An aspartate on a loop of the bacterial protein MepB stands out at this site: the starting nanobody meets it with both a salt bridge and hydrogen bonds. All structures and effects here come from comparing computer predictions of the complex, and nothing is measured.

Target, MepB: MTIYKRIGDGPIQPYDVSDPIDFLVISARKDSSLGQFVFPKSILIKHKILSNKGEGGKRAIRIYPPWDAPTSLQAQKTQTWQLKYFLNIPVNEPIDISRTNILYDLE

Starting nanobody (VHH): QLQLVESGGGLVQAGGSMRLSCAASGSIYAYTMGWHRQAPGKQRELVAAIFVHDIKYDDSVKGRFTISRDNTKNTVYLQMNSLKVEDTAVYYCARGYFSGDGWDYWGQGTQVTVSS

Backbone model:
Amino acid sequence: MTIYKRIGDGPIQPYDVSDPIDFLVISARKDSSLGQFVFPKSILIKHKILSNKGEGGKRAIRIYPPWDAPTSLQAQKTQTWQLKYFLNIPVNEPIDISRTNILYDLE
Amino acid sequence: QLQLVESGGGLVQAGGSMRLSCAASGSIYAYTMGWHRQAPGKQRELVAAIFVHDIKYDDSVKGRFTISRDNTKNTVYLQMNSLKVEDTAVYYCARGYFSGDGWDYWGQGTQVTVSS
Repeated sequence: MTIYKRIGDGPIQPYDVSDPIDFLVISARKDSSLGQFVFPKSILIKHKILSNKGEGGKRAIRIYPPWDAPTSLQAQKTQTWQLKYFLNIPVNEPIDISRTNILYDLE
Repeated sequence: QLQLVESGGGLVQAGGSMRLSCAASGSIYAYTMGWHRQAPGKQRELVAAIFVHDIKYDDSVKGRFTISRDNTKNTVYLQMNSLKVEDTAVYYCARGYFSGDGWDYWGQGTQVTVSS
């Protein structure tokens, strides 16, 4: 998953801790399964996804939806923390409103 | 709403094995799933919980019970080995959130009776 910005005609760069963002929302789909990751800024900082004063950060991250079955220990650890921020969007059922409120910090 | 249905309970001799199943009517991945039990006259207690790759057990069942999940069937299992009379209880499946202090959906329960 690419997660970058471009200022004018300049190079691709990571988002920065100074950028006015609250969440990174990434949709994921496989067949009839749909959901979205809702990563708050604090988690993006914790996992060094955002640059700080132009240093570090990432232009892409690998996401692990619930339907992925990673076998390496590191990928499983990454999936575990990412799925704390996953919202399932069922096709034929209502969305979990309590989960939505928690993830989007609406309470 | 989400329905949780336990099955697999029954009568078993001490030292025996039994496997409980909890079938969910919707997705359970990215939620904490737990097995609880309540013996007659006692408070309901958490036995085992699973969230993604994180698993926790009550000390009284460590090494004897194994919680697992089948994502394609939306089903959680409890494999119970080396059963003791003290394991006699109604076993309940429940769903919660990783950061949650509560469980928001419960199954009807399945009876496990361990005879000496």

Numbering runs sequentially along each chain, without an antibody scheme. The aspartate is target D96, which pairs with binder R95 and hydrogen-bonds to binder Y31 and Y97. Elsewhere, CDR1 rests on target P66 and F86, while CDR2 lies along a helical stretch from target Q76 to K84.

Step 1 is H53N, and its predicted effect is to reduce binding. In the parent sequence, the best design so far, H53 of CDR2 leans on target Q76 and hydrogen-bonds to Q79. The variant has no reliable placement. Asparagine is polar but shorter, and may not serve both glutamines. H53 stays.

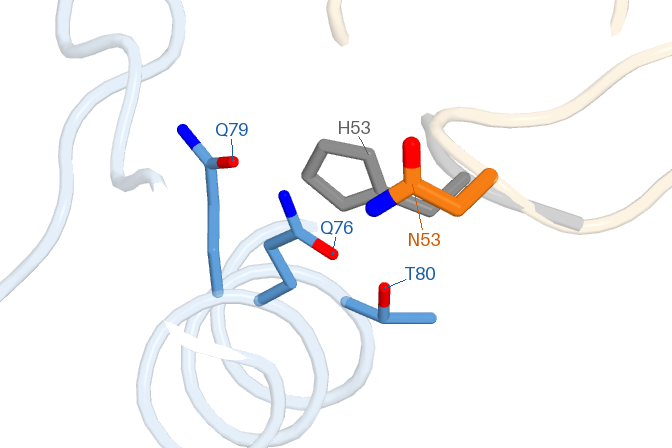
H53N beside target Q76, Q79 and T80, with the old side chain gray, the new one orange and target residues blue. Dashes in these pictures mark polar contacts in a single prediction; only those that persist from model to model count as bonds in the text.

Step 2 is H53R, which the model estimates leaves binding about the same. Arginine keeps the contact with target Q76 and the hydrogen bond to Q79. Elsewhere, binder V52 loses touch with target Q79, and binder D104 comes near the like charge of target D96. With no clear gain, the mutation is dropped.

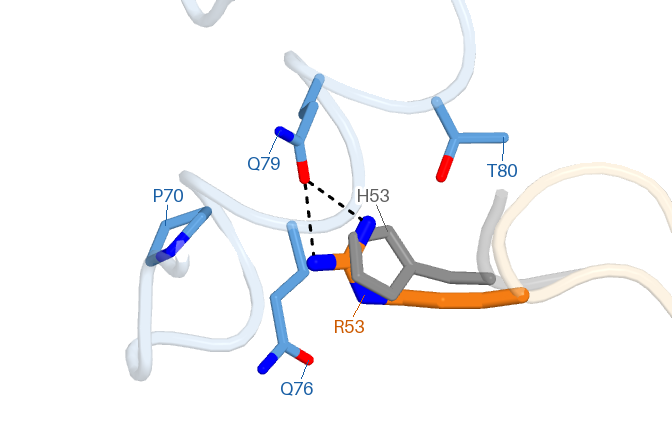
H53R with target P70, Q76, Q79 and T80.

In step 3, the F51L variant loses heavily to the parent sequence on predicted affinity. The CDR2 phenylalanine lies against target T80 and K84, whereas the leucine variant cannot be placed with confidence. Leucine is still hydrophobic, so the flat shape of the ring probably matters too.

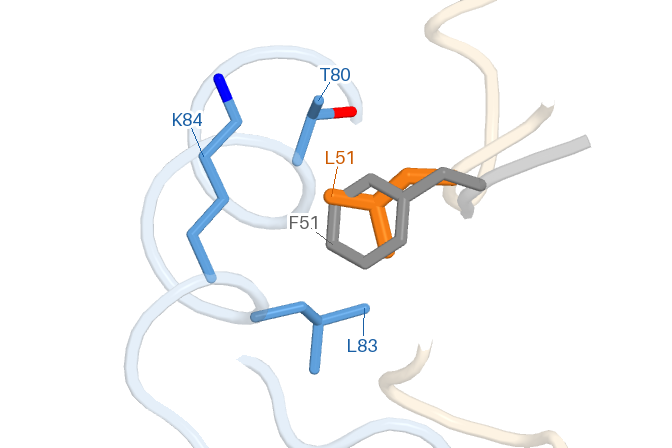
F51L with target T80, L83 and K84.

Step 4, F51W, comes down to weaker predicted binding. Tryptophan offers target T80 and K84 an aromatic face, as phenylalanine does, but the modelled pose is uncertain. The loss is smaller than with leucine, which suggests that its larger ring system is a partial substitute. F51 stays.

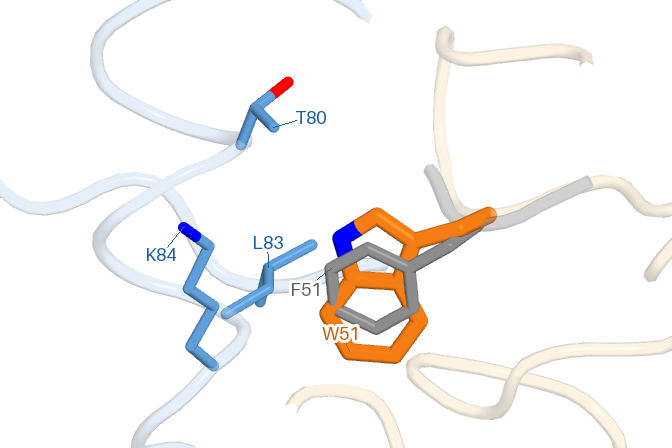
F51W beside target T80, L83 and K84.

For step 5, V52H, the model estimates sharply diminished binding. V52 of CDR2 nestles among target Q79, T80 and L83, and no dependable pose emerges after the swap. A larger, polar ring plausibly fits badly where a compact hydrocarbon meets the target's leucine.

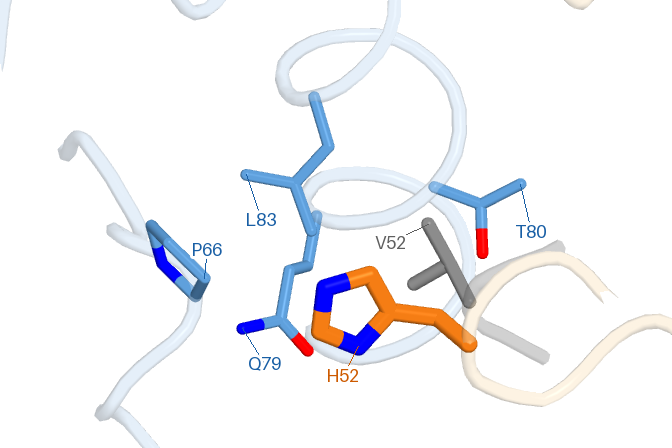
V52H with target P66, Q79, T80 and L83.

In step 6, F51A falls far behind the parent sequence on computed affinity. Alanine removes the ring that covers target T80 and K84, and the binder's position becomes unclear. The likely cost is lost burial of the threonine methyl and the hydrocarbon stem of the lysine.

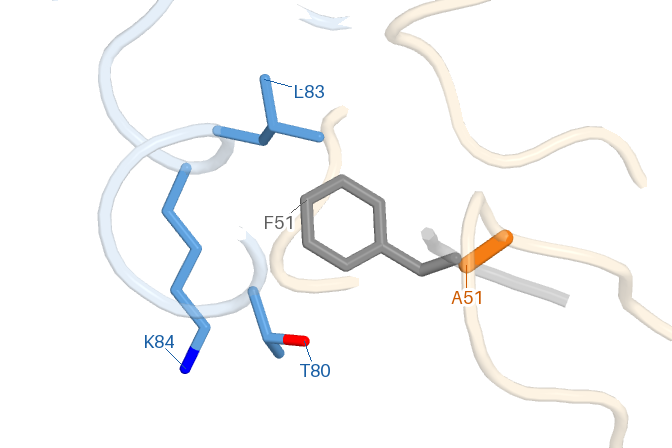
F51A with target T80, L83 and K84.

Step 7, D54E, essentially leaves predicted binding as it was. D54 of CDR2 only grazes target T80, while glutamate, longer by a methylene and equal in charge, settles against it. The closer contact seems to be worth little, and the parent sequence keeps D54.

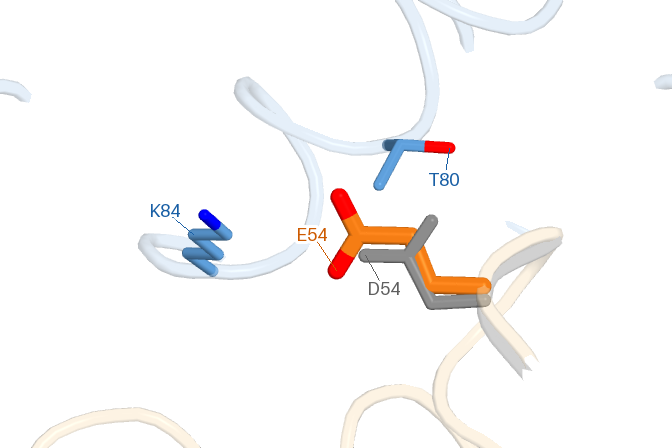
D54E near target T80 and K84.

Step 8 is F51R, and the model estimates a large drop in binding. The ring's contacts with target T80 and K84 give way to an unresolved arrangement. Arginine would bring a flexible, positive side chain beside that lysine, perhaps adding repulsion to the loss of packing.

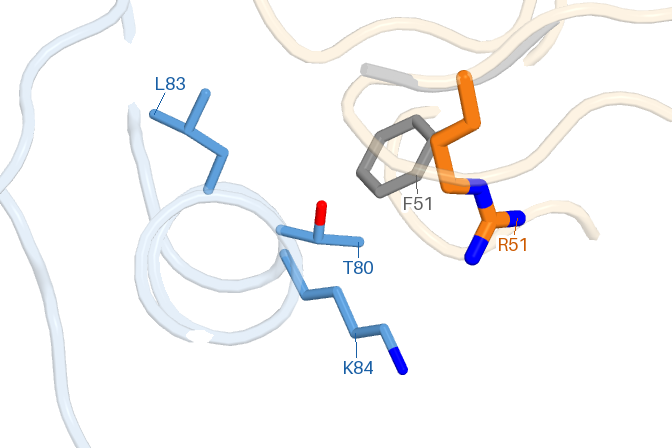
F51R, with the variant laid onto the earlier design's pose, beside target T80, L83 and K84.

In step 9, H53Q loses to the parent sequence by a wide margin in predicted affinity. Glutamine could in principle replace histidine's hydrogen bond to target Q79, but no trustworthy pose results. Both amides have now fared worse, so hydrogen-bonding ability alone seems insufficient beside target Q76 and Q79.

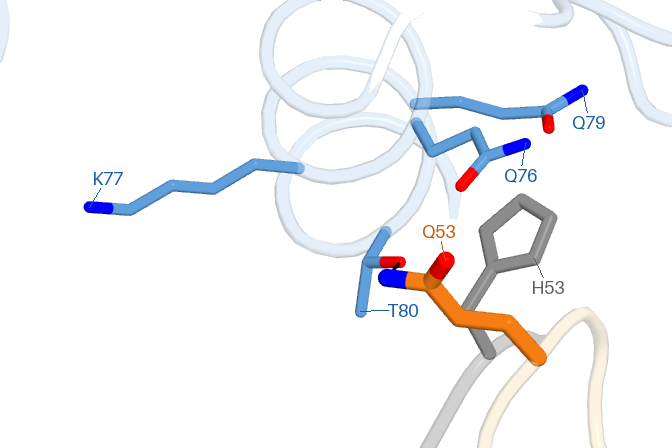
H53Q with target Q76, K77, Q79 and T80.

Step 10 is Y29I, and what it does is boost predicted binding. This CDR1 position sits against target P66, a loop residue, both before and after. The partner is unchanged, so the contacts do not explain the gain, though a compact aliphatic side chain may suit the nonpolar proline ring better. Y29I joins the parent sequence.

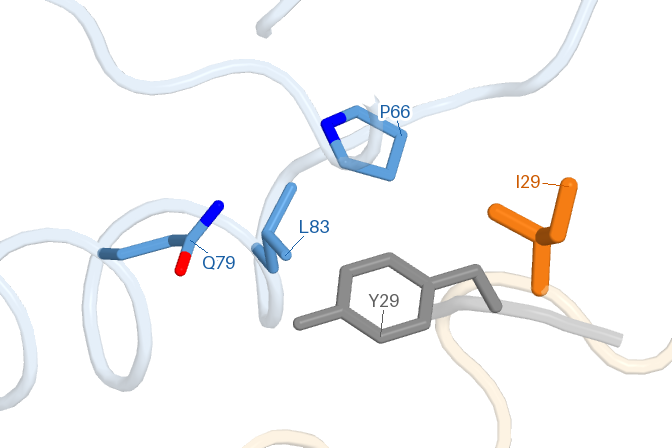
Y29I with target P66, Q79 and L83.

For step 11, F51Y, the estimate is much weaker binding. In the new parent sequence, F51 touches target L83 as well as T80 and K84. Tyrosine adds only a hydroxyl, yet the model cannot settle on a pose. That group may lack room, or be buried without a partner.

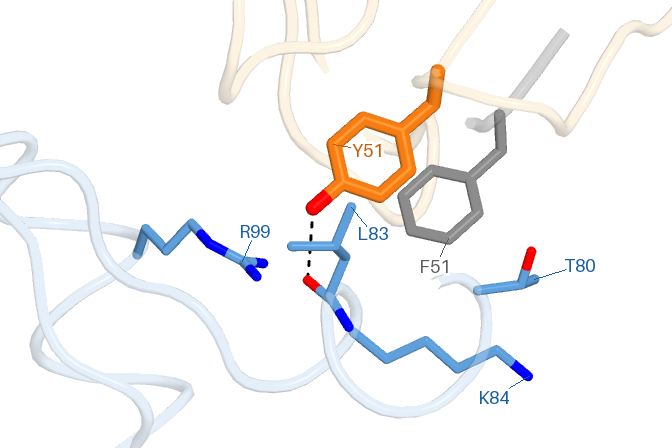
F51Y with target T80, L83, K84 and R99.

In step 12, the V52F variant trails the parent sequence badly on modelled affinity. Valine fits against target Q79, T80 and L83, while the variant has no convincing placement. A polar ring and a nonpolar ring have both cost a great deal here, which points to size or shape as the constraint.

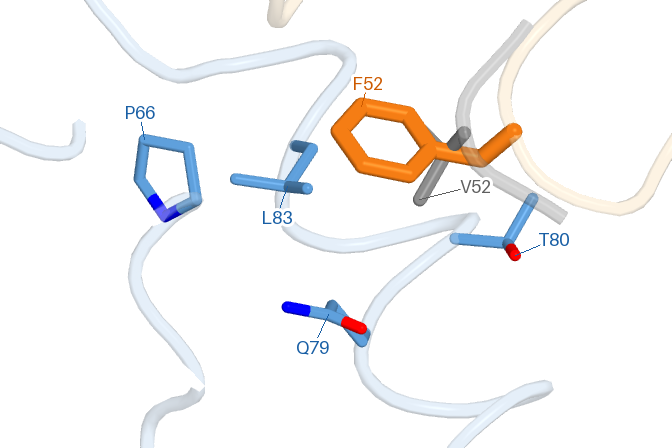
V52F beside target P66, Q79, T80 and L83.

Step 13, F51P, greatly reduces predicted binding. Proline has no aromatic face to lay across target T80, L83 and K84, and its restricted backbone may also distort CDR2. The pose is too uncertain to separate these explanations.

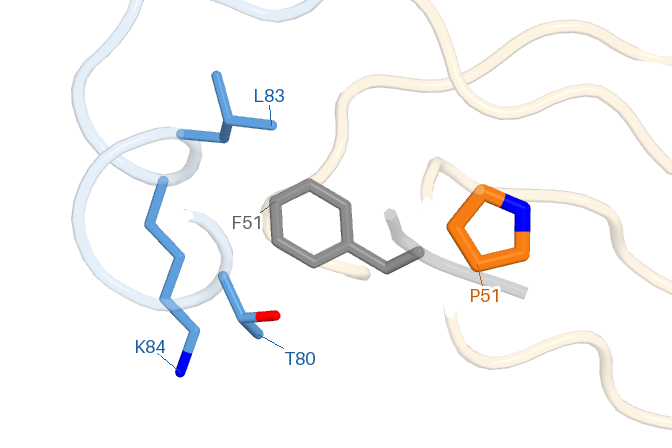
F51P with target T80, L83 and K84.

Step 14 is Y97Q, which the model estimates strengthens binding. In the parent sequence, this CDR3 tyrosine rests against the target's helical R99 and I102. Glutamine keeps those contacts and adds a hydrogen bond to R99, while binder A30 gains a backbone hydrogen bond to the same arginine. An amide oxygen is a good acceptor for arginine, and the slimmer side chain may let CDR1 approach too. Y97Q is carried forward.

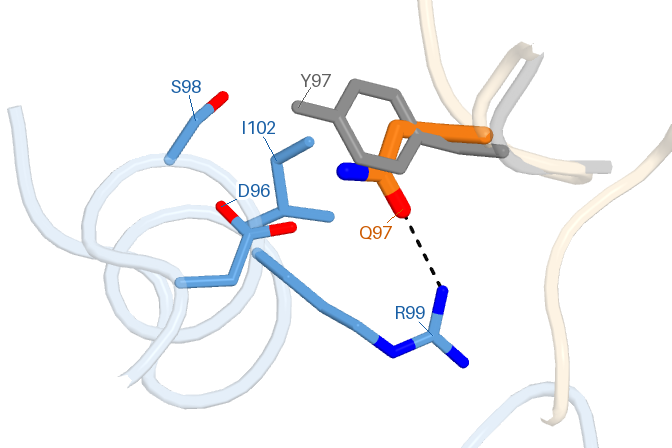
Y97Q with target D96, S98, R99 and I102.

Step 15 repeats F51Y, now on Y29I+Y97Q, and it loses heavily to that parent sequence on predicted affinity. Phenylalanine still spans target T80, L83 and K84, and the tyrosine variant again lacks a reliable pose. The CDR3 change apparently does nothing to make the hydroxyl tolerable.

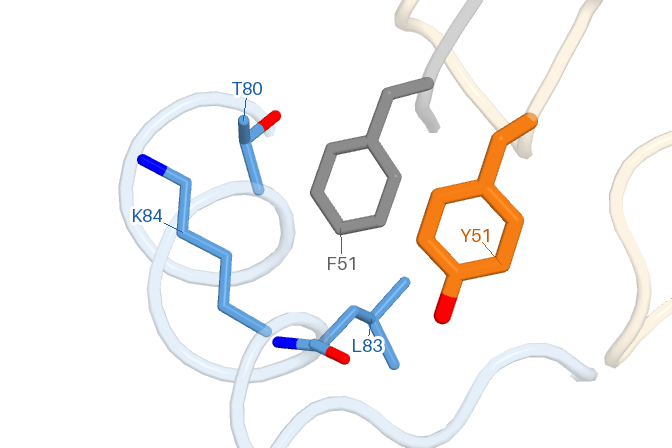
F51Y beside target T80, L83 and K84.

Step 16 returns to H53R, and this time it cuts predicted binding steeply. Histidine still lies against target Q76 and bonds to Q79, but the arginine variant can no longer be placed securely. The mutation was neutral in step 2, so the interface with Y29I+Y97Q may leave less freedom to accommodate a long side chain.

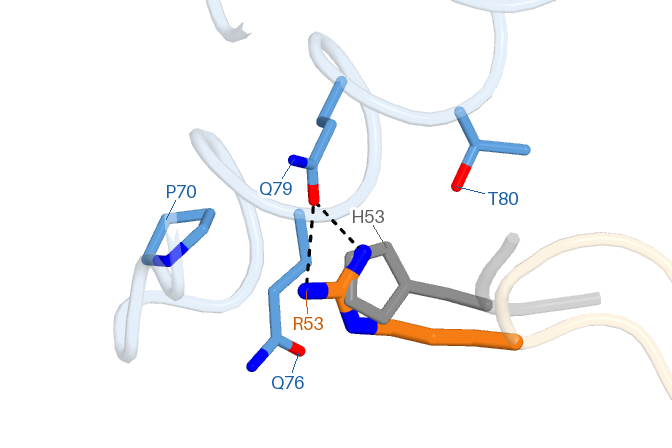
H53R beside target P70, Q76, Q79 and T80.

For step 17, G100F, the model estimates improved binding. Neither glycine nor phenylalanine at this CDR3 position makes lasting contact with the target. Nearby, however, binder Q97 gains a backbone hydrogen bond to target R99, and binder F98 now reaches target I102. The effect looks indirect: replacing flexible glycine may favor a loop shape that presents its neighbors better. G100F enters the parent sequence.

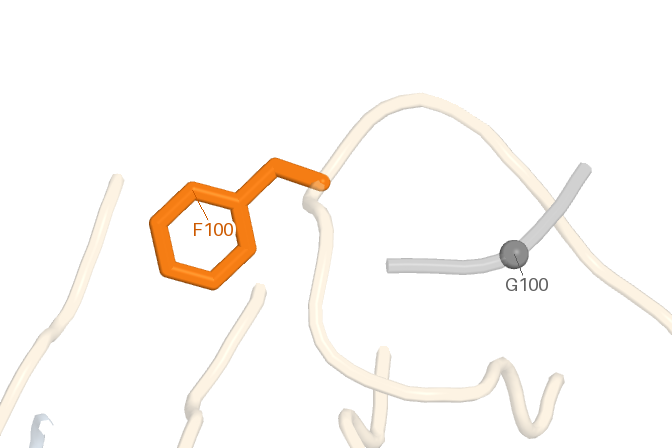
G100F, with the old binder laid onto the new pose and no target residue close enough to draw.

In step 18, H53R is tried on Y29I+Y97Q+G100F and falls far short of this parent sequence on computed affinity. Arginine preserves the contact with target Q76 and the hydrogen bond to Q79, but binder F51 comes away from target T80. Disturbing that sensitive neighbor may contribute, although it hardly explains so large a loss with certainty. H53 stays.

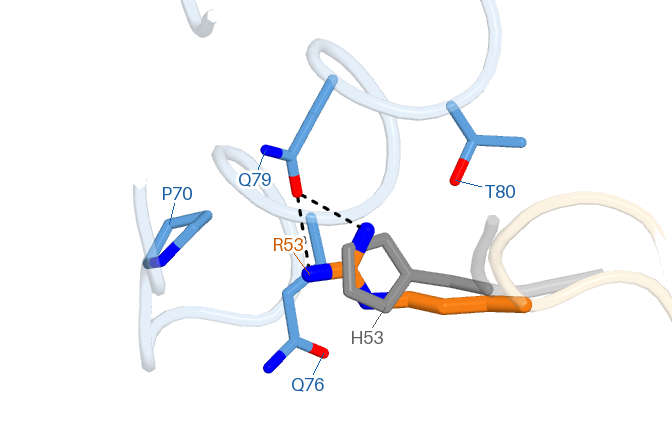
H53R with target P70, Q76, Q79 and T80.

The best design overall is Y29I+Y97Q+G100F. It is predicted to bind far better than the starting nanobody, and its interface is modelled with confidence.

Final sequence: QLQLVESGGGLVQAGGSMRLSCAASGSIIAYTMGWHRQAPGKQRELVAAIFVHDIKYDDSVKGRFTISRDNTKNTVYLQMNSLKVEDTAVYYCARGQFSFDGWDYWGQGTQVTVSS

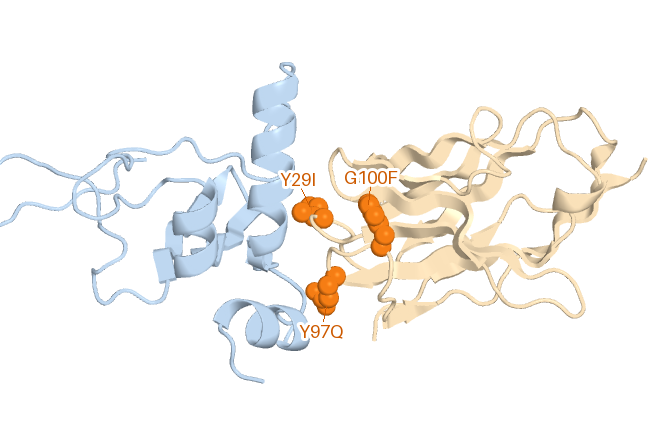
The whole final complex, with the target pale blue, the binder pale orange and the side chains that differ from the start as orange spheres.

The predictions favor a closely fitted CDR2 against the MepB helical stretch from Q76 to K84. Binder position 51 does best as phenylalanine, lying across target T80, L83 and K84, and the smaller, larger, charged and hydroxylated replacements tried all lose. Position 52 favors compact valine over either ring tested. Position 53 favors histidine against target Q76 and Q79. Amides are best avoided there, as is arginine, which is tolerated only in the starting background. Position 54 accepts either acidic residue.

The predicted gains lie in the other loops. Isoleucine is preferred to tyrosine at binder 29, against target P66, and glutamine to tyrosine at binder 97, where it hydrogen-bonds to target R99. Phenylalanine is preferred to glycine at binder 100, probably for its effect on loop shape. Binder A30, Y31, Q97 and F98 together surround target R99, with F98 also meeting target K84 and I102, while binder R95 and Y31 supply a positive charge and a hydrogen bond to target D96. A30, Y31, R95 and F98 are never mutated here, so the case for keeping them rests on their modelled contacts alone.